A binder for the bacterial transcriptional regulator MgrA has to handle two kinds of chemistry at once. The site is a long, mostly helical surface where leucines and isoleucines sit among charged and polar side chains, so covering the oily parts risks cutting their neighbors off from water.

The target sequence: MVDNRKLINQILVELFNHILLLEERNLKTHELKNLSITEVHIIEAVKKVDSPSMGEVASKLMVTVGTLSTSVNRLVQKGYIKNQRSEKDRRVVYLSLTEKGEEAYNIHEAFHDKMISKILSRTSVNDDELLLSSLRKLLDFFESLKI

The starting design, a 94-residue minibinder: DEAELRRLLGQLAENKAKRAALSAVKKVIEGQVDDVEARLEAAGGSKGLEKELRRLKKKLQKWYGKWWVPADEIFILLFRIIQVLVRMVEKENQ

Here is the predicted structure of the unmutated complex.
Amino acid sequence: MVDNRKLINQILVELFNHILLLEERNLKTHELKNLSITEVHIIEAVKKVDSPSMGEVASKLMVTVGTLSTSVNRLVQKGYIKNQRSEKDRRVVYLSLTEKGEEAYNIHEAFHDKMISKILSRTSVNDDELLLSSLRKLLDFFESLKI
Amino acid sequence: DEAELRRLLGQLAENKAKRAALSAVKKVIEGQVDDVEARLEAAGGSKGLEKELRRLKKKLQKWYGKWWVPADEIFILLFRIIQVLVRMVEKENQ
């Protein structure tokens, strides 16, 4: 008997790695060659987090503020992000995207929309109740971890 | 489900081989670009080398378009394989 549970794990790892490869290639195709995948995910988090303080963005990305600060400083030097200390509490640093940062976000987001459209058009995932139920359970599990 | 899984895994391997072949082609083109650029710098300019560099850069640009074909197939095949595997595991658990 083929161990389907081991194969599922292998295929999930392959899918994750393949998605990262596609993201990297999309950056190179669109003249965003000086951005790493990690940096693009930071740009994405800054755009998507409400009131994106350094702390909130670090929490979203599950990294320390110190680790995030190093990457943010490089993104500021590259012209993608601006930071600004809060007037109310000088310990709080807020992040925002520059015009260049917004462009990078839009390129990355368009790629994700394209991937989802391909899944929906070329697979039966919308009609696969078992797969959709399984994905909802995984999402609920991760949300229950309060990361 | 087992027969379908075997077919999908075969298609996955085929597209991985296409991707690997394209990666090898890219390496060759990039090496040729690097060589022509080095010779162009050493010569201080050359119409023949500039034409060759332009040809190679066009070839590399077309390469990017070709790479996306097996890349998209691999992406979709991985999803379809997951769908089949989930069904097979569900049947085993009853």

All structures and binding changes here are computed rather than measured, reflecting how a structure prediction model rates each interface. Each mutant is built from and compared with the parent, the best design so far, and substitutions are always in the binder.

What happens when aspartate 72 goes to tryptophan, glutamate 73 to serine and leucine 78 to valine, all in the second helix? The acids form salt bridges with target Lys118 and Arg122, and the leucine touches target Ile11, Glu14 and Leu15. Predicted binding is reduced. The tryptophan reaches target Phe111 and Met115, but that apparently cannot repay the loss of both bridges and the valine's shorter reach.

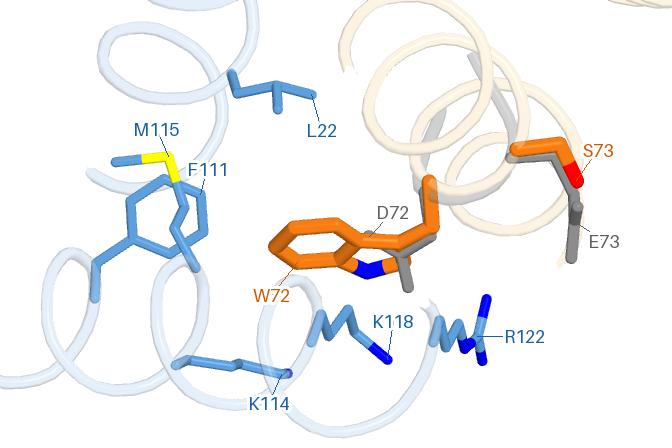
Aspartate 72 to tryptophan and glutamate 73 to serine, with old side chains gray, new ones orange and target residues, including Phe111, Lys118 and Arg122, blue. Throughout, dashed lines are the polar contacts of just the one model drawn; a bond that most other predictions lack is treated as absent in the text.

How does the binder respond to tryptophan 67 to glutamine with leucine 85 to tryptophan? The original tryptophan lies against target Leu21, Leu22 and Arg25, and the leucine against target Asn4, Leu7 and Ile8. The predicted loss is large. No reliable bound arrangement emerges, so lost ring packing and crowding are only possible explanations.

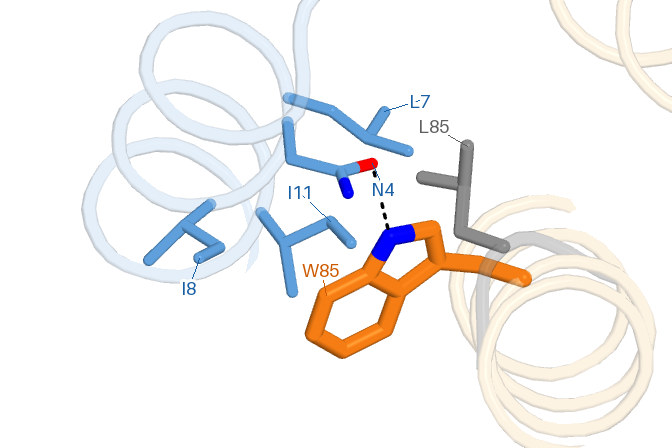
Leucine 85 to tryptophan, beside target Asn4, Leu7, Ile8 and Ile11.

What about leucine 12 to isoleucine, tyrosine 64 to lysine and phenylalanine 79 to leucine? The first-helix leucine grazes target Glu14, the tyrosine rests on target Arg25, and the phenylalanine meets target Leu15 and Ile119. This mutant is expected to reduce affinity sharply. The model cannot place it confidently, though a lysine facing an arginine could be unfavorable.

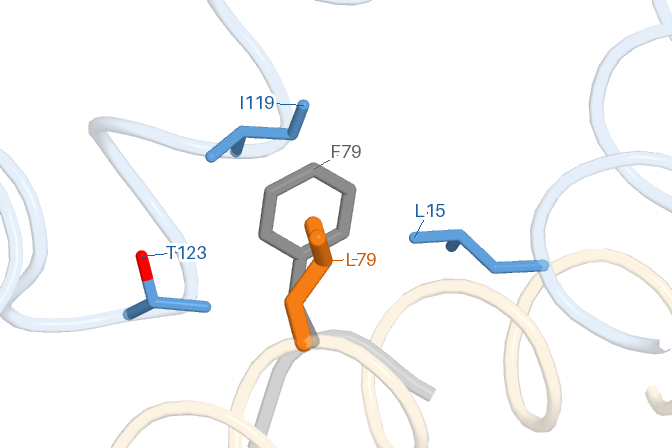
Phenylalanine 79 to leucine, near target Leu15, Ile119 and Thr123.

What does arginine 80 to glutamine do alone? The arginine hydrogen-bonds to the backbone of target Arg122. Predicted binding is essentially unchanged, and the parent stays. Glutamine only brushes that residue, suggesting that the bond brings little net benefit.

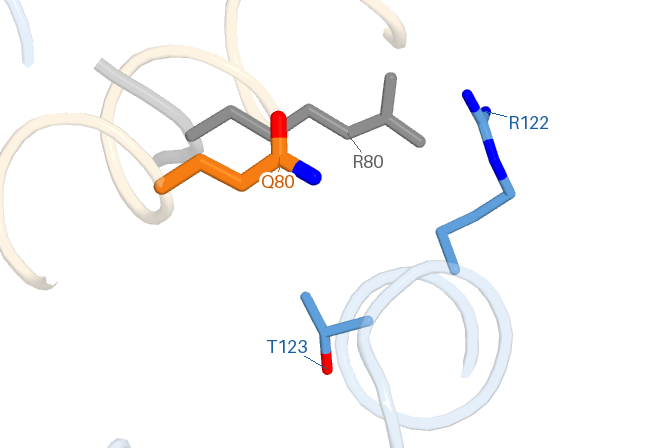
Arginine 80 to glutamine, with target Arg122 and Thr123.

How does tryptophan 68 to glutamate fare? The ring sits among target Leu22, Arg25, Asn26 and Phe111. The substitution is predicted to diminish binding. Glutamate finds a salt bridge to target Lys114, but a charge pair seems a poor exchange for broad aromatic packing.

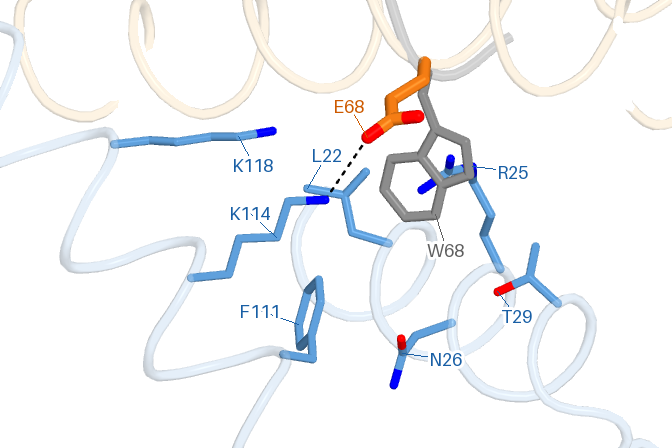
Tryptophan 68 to glutamate, among target Leu22, Arg25, Phe111 and Lys114.

What follows from phenylalanine 79 to isoleucine plus valine 86 to tyrosine? The phenylalanine contacts target Leu15 and Ile119, and the valine target Leu130. Predicted affinity holds about level, and neither is kept. Isoleucine preserves both of the ring's partners, so aromaticity may be optional there, while the tyrosine finds no lasting contact.

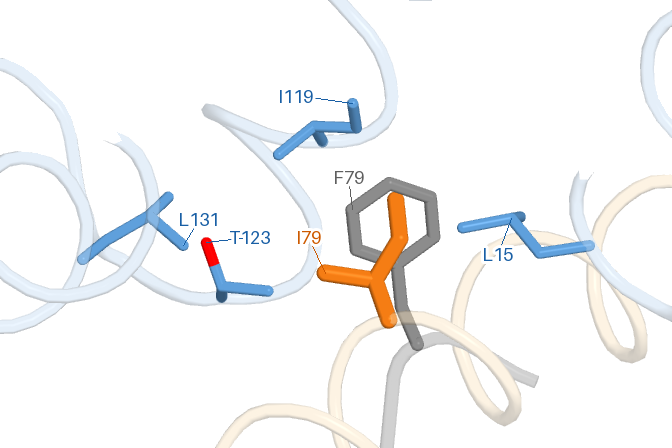
Phenylalanine 79 to isoleucine, near target Leu15, Ile119 and Leu131.

And glutamine 83 to histidine? The glutamine hydrogen-bonds to target Asp128 and leans on target Leu131. The model predicts no real change in binding, so glutamine stays. Histidine maintains both interactions, probably because it can offer a similar hydrogen bond donor.

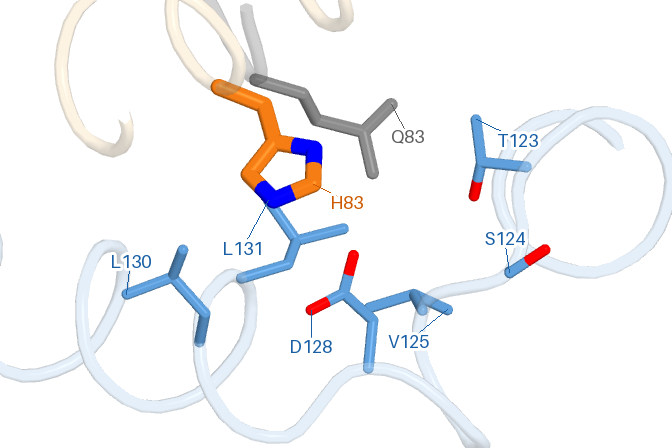
Glutamine 83 to histidine, with target Asp128, Leu130 and Leu131.

What comes of leucine 85 to methionine with glutamate 92 to leucine? Near the binder's end, Leu85 touches target Asn4, Leu7 and Ile8, and the glutamate hydrogen-bonds to that asparagine. Expected affinity is about the same, and the parent stands. Methionine retains the two hydrophobic partners while the hydrogen bond disappears, hinting that oily contact matters more here.

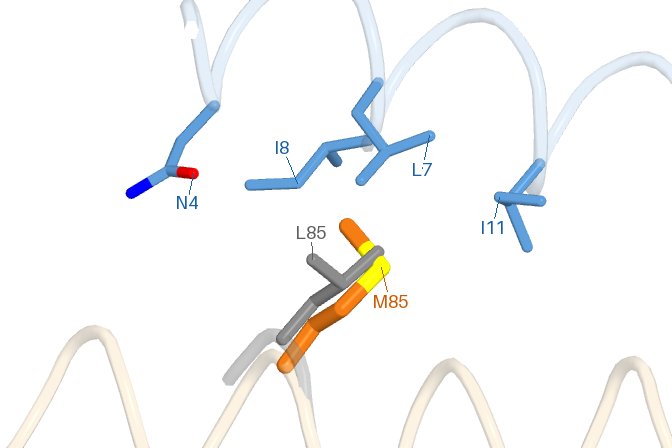
Leucine 85 to methionine, beside target Asn4, Leu7 and Ile8.

What is the effect of leucine 78 to tyrosine? In the middle of the interface, the leucine meets target Ile11, Glu14 and Leu15. Predicted binding is improved, and this mutant becomes the parent. Tyrosine keeps those neighbors, adds target His18 and hydrogen-bonds to the glutamate. A ring tipped with a hydroxyl likely suits this patch because it can serve both its oily and polar parts.

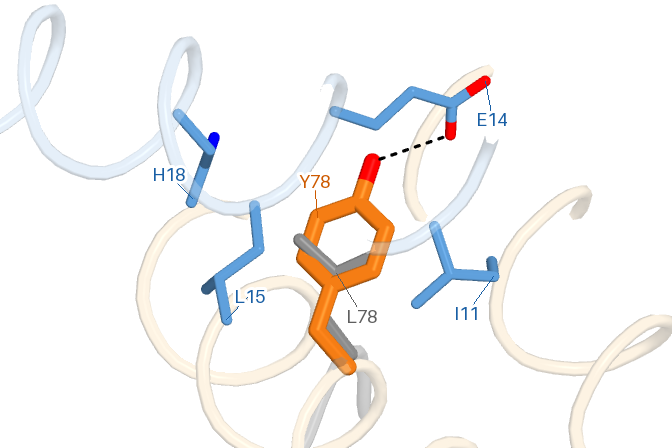
Leucine 78 to tyrosine, among target Ile11, Glu14, Leu15 and His18.

How do leucine 9 to methionine, phenylalanine 75 to leucine and glutamate 90 to alanine behave together? The leucine skims target Leu7, the phenylalanine nestles among target Leu15, Ile19, Leu22, Met115 and Ile119, and the glutamate lies on target Leu130. The result is a predicted gain, and all three carry forward. The binder's new Leu75 keeps target Leu22, Met115 and Ile119, its Ile76 now reaches that isoleucine too, and the methionine and alanine make only glancing contact. A smaller side chain may let the helix settle better, but no single substitution can be credited.

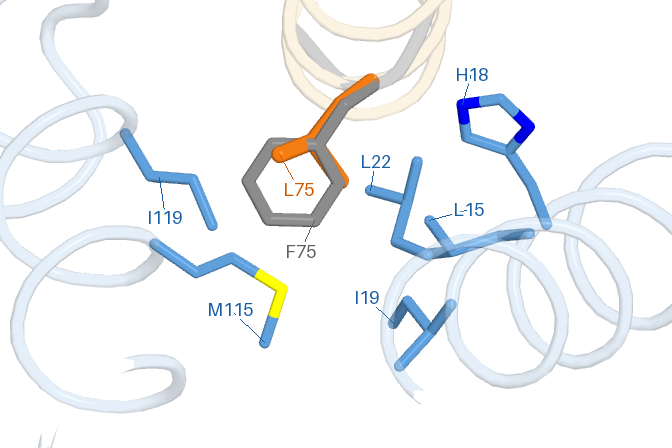
Phenylalanine 75 to leucine, among target Leu15, Ile19, Leu22, Met115 and Ile119.

What if leucine 5 goes to tryptophan, tryptophan 67 to isoleucine and isoleucine 81 to tryptophan? Binder Leu5 and Ile81 touch target Leu7 and Ile11 respectively, while binder Trp67 covers target Leu21, Leu22 and Arg25. Predicted binding falls steeply. The new tryptophans gain no partners and the new isoleucine loses both leucines, making that uncovered patch a plausible cause.

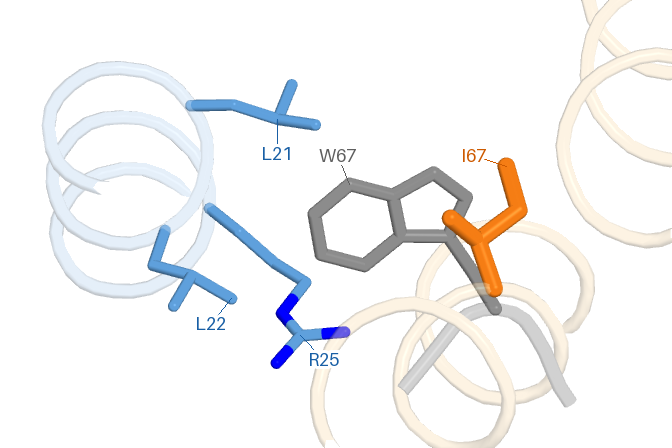
Tryptophan 67 to isoleucine, beside target Leu21, Leu22 and Arg25.

Where do alanine 71 to histidine, tyrosine 78 to isoleucine and arginine 80 to glutamate lead? Each old residue makes a hydrogen bond: the alanine's backbone to target His18, the tyrosine to target Glu14, and the arginine to the backbone of target Arg122. A large loss of affinity is predicted. Histidine keeps its bond and adds packing on target Leu21 and Leu22, but the other two bonds vanish. Binder Trp67 and Trp68 also lose contact with those leucines, so the histidine may be competing for their space.

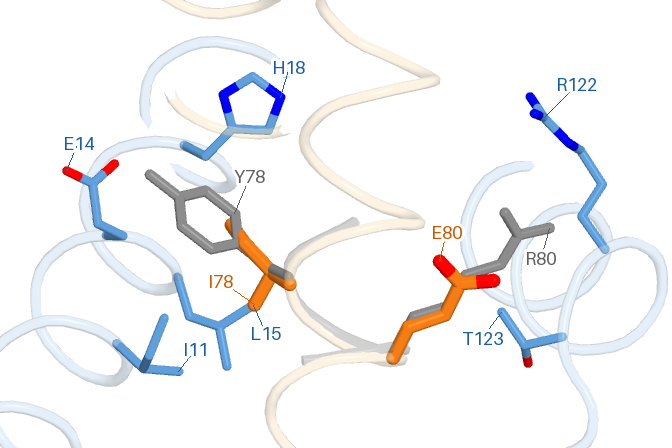
Tyrosine 78 to isoleucine and arginine 80 to glutamate, with target Glu14, Leu15, His18 and Arg122.

How about tryptophan 67 to tyrosine with tyrosine 78 to methionine? The tryptophan spans target Leu21, Leu22 and Arg25, and the original tyrosine contacts target Ile11, Glu14, Leu15 and His18. The pair is predicted to diminish binding greatly. The smaller ring holds only the arginine, and methionine keeps much of the packing without the hydrogen bond. Either loss could contribute.

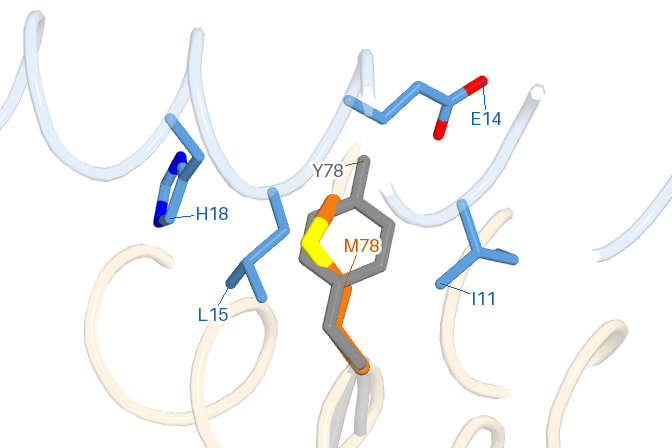
Tyrosine 78 to methionine, among target Ile11, Glu14, Leu15 and His18.

What results from leucine 75 to lysine, isoleucine 76 to methionine and tyrosine 78 to serine? The leucine faces target Leu22, Met115 and Ile119, the isoleucine target Ile119, Arg122 and Thr123, and the tyrosine the patch around target Glu14. Expected affinity drops far below the parent's. There is no dependable model of the complex to inspect, but burying a charge and removing a large ring are both likely to be costly.

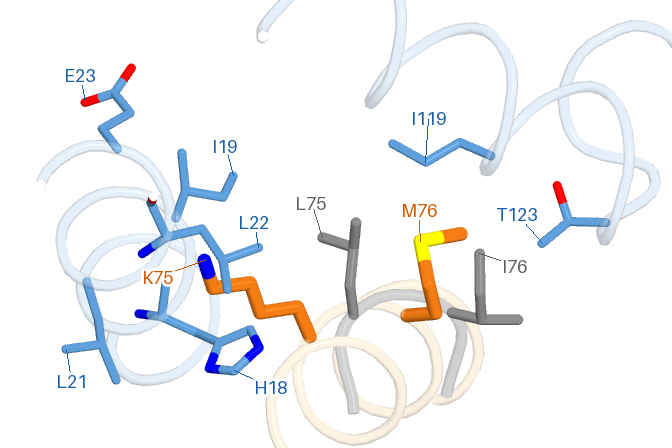
Leucine 75 to lysine and isoleucine 76 to methionine, overlaid on the parent's pose near target Leu22, Ile119 and Thr123.

What does alanine 71 to asparagine bring? The alanine bonds through its backbone to target His18. Binding is predicted to stay much the same, and alanine remains. Asparagine preserves the bond, as is reasonable for a main-chain interaction, and its added packing on the histidine appears to count for little.

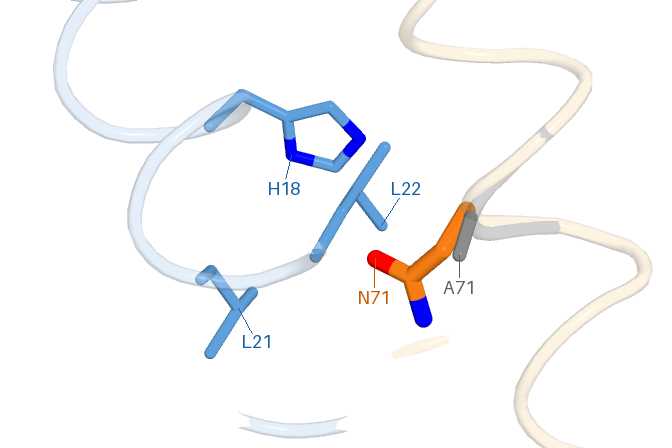
Alanine 71 to asparagine, near target His18, Leu21 and Leu22.

How does a mutant combining valine 69 to aspartate, isoleucine 76 to phenylalanine and arginine 80 to glutamate compare? The valine has no consistent partner, the isoleucine touches target Ile119, Arg122 and Thr123, and the arginine bonds to the backbone of target Arg122. The combination is expected to reduce affinity. Phenylalanine adds target Lys118, aspartate stays out of contact, and glutamate gives up the bond. Since glutamine sheds that bond at no predicted cost, the contacts do not explain this result.

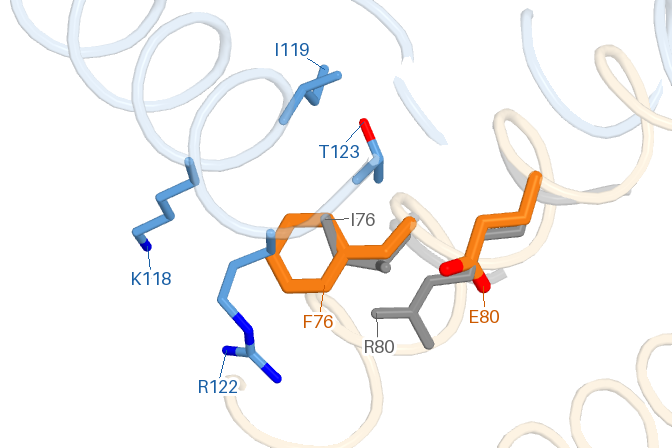
Isoleucine 76 to phenylalanine and arginine 80 to glutamate, with target Lys118, Ile119, Arg122 and Thr123.

What happens with lysine 26 to leucine and leucine 85 to phenylalanine? The first-helix lysine sits near the similarly charged target Arg25, and binder Leu85 touches target Leu7 and Ile8. The pair is predicted to boost binding, and both are kept. Phenylalanine also reaches target Asn4, while binder Glu30 forms salt bridges with target Arg25 and Lys28. Relief of repulsion and fuller packing may both help, though their shares cannot be separated.

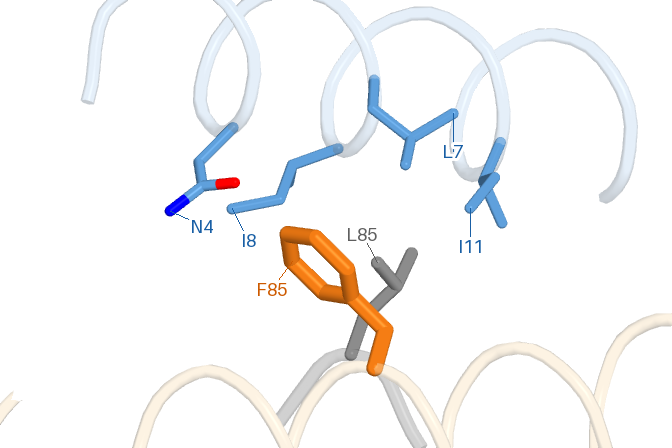
Leucine 85 to phenylalanine, beside target Asn4, Leu7, Ile8 and Ile11.

This last mutant is the best of the series, with predicted binding far above that of the starting design. It carries Met9, Leu26, Leu75, Tyr78, Phe85 and Ala90.

Its sequence: DEAELRRLMGQLAENKAKRAALSAVLKVIEGQVDDVEARLEAAGGSKGLEKELRRLKKKLQKWYGKWWVPADEILILYFRIIQVFVRMVAKENQ

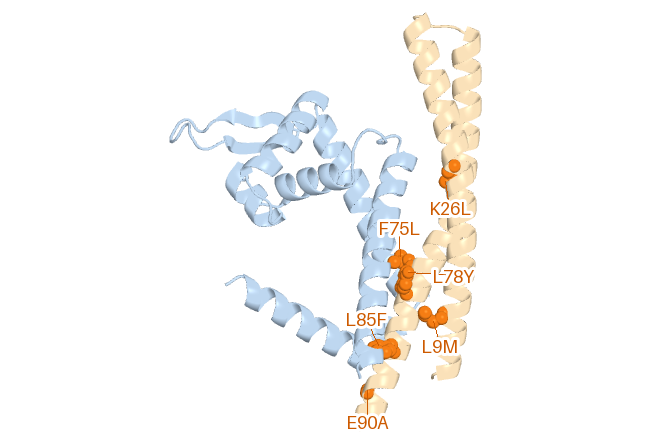
The final complex, with the target pale blue, the binder pale orange and side chains that differ from the start as orange spheres.

The predictions favor a binder whose second helix lays a continuous hydrophobic face along MgrA. Binder positions 67 and 68 do best as tryptophans over the region of target Leu22 and Arg25, although only 68 is tested alone. Position 78 favors tyrosine, which combines packing with a hydrogen bond to target Glu14. Leucine at binder position 75, isoleucine at 76, a hydrophobic residue at 79 and phenylalanine at 85 complete the face, on evidence from combined substitutions.

Around that face, the model favors binder acids opposite the target's lysines and arginines, as at positions 30, 72 and 73, and an uncharged residue at 26. Binder positions 71, 80 and 83 each tolerate a modest polar replacement. The changes to avoid, judging by the predicted losses, are putting charge into the hydrophobic face, shrinking the rings at 67, 68 or 78, and trading established salt bridges for extra bulk.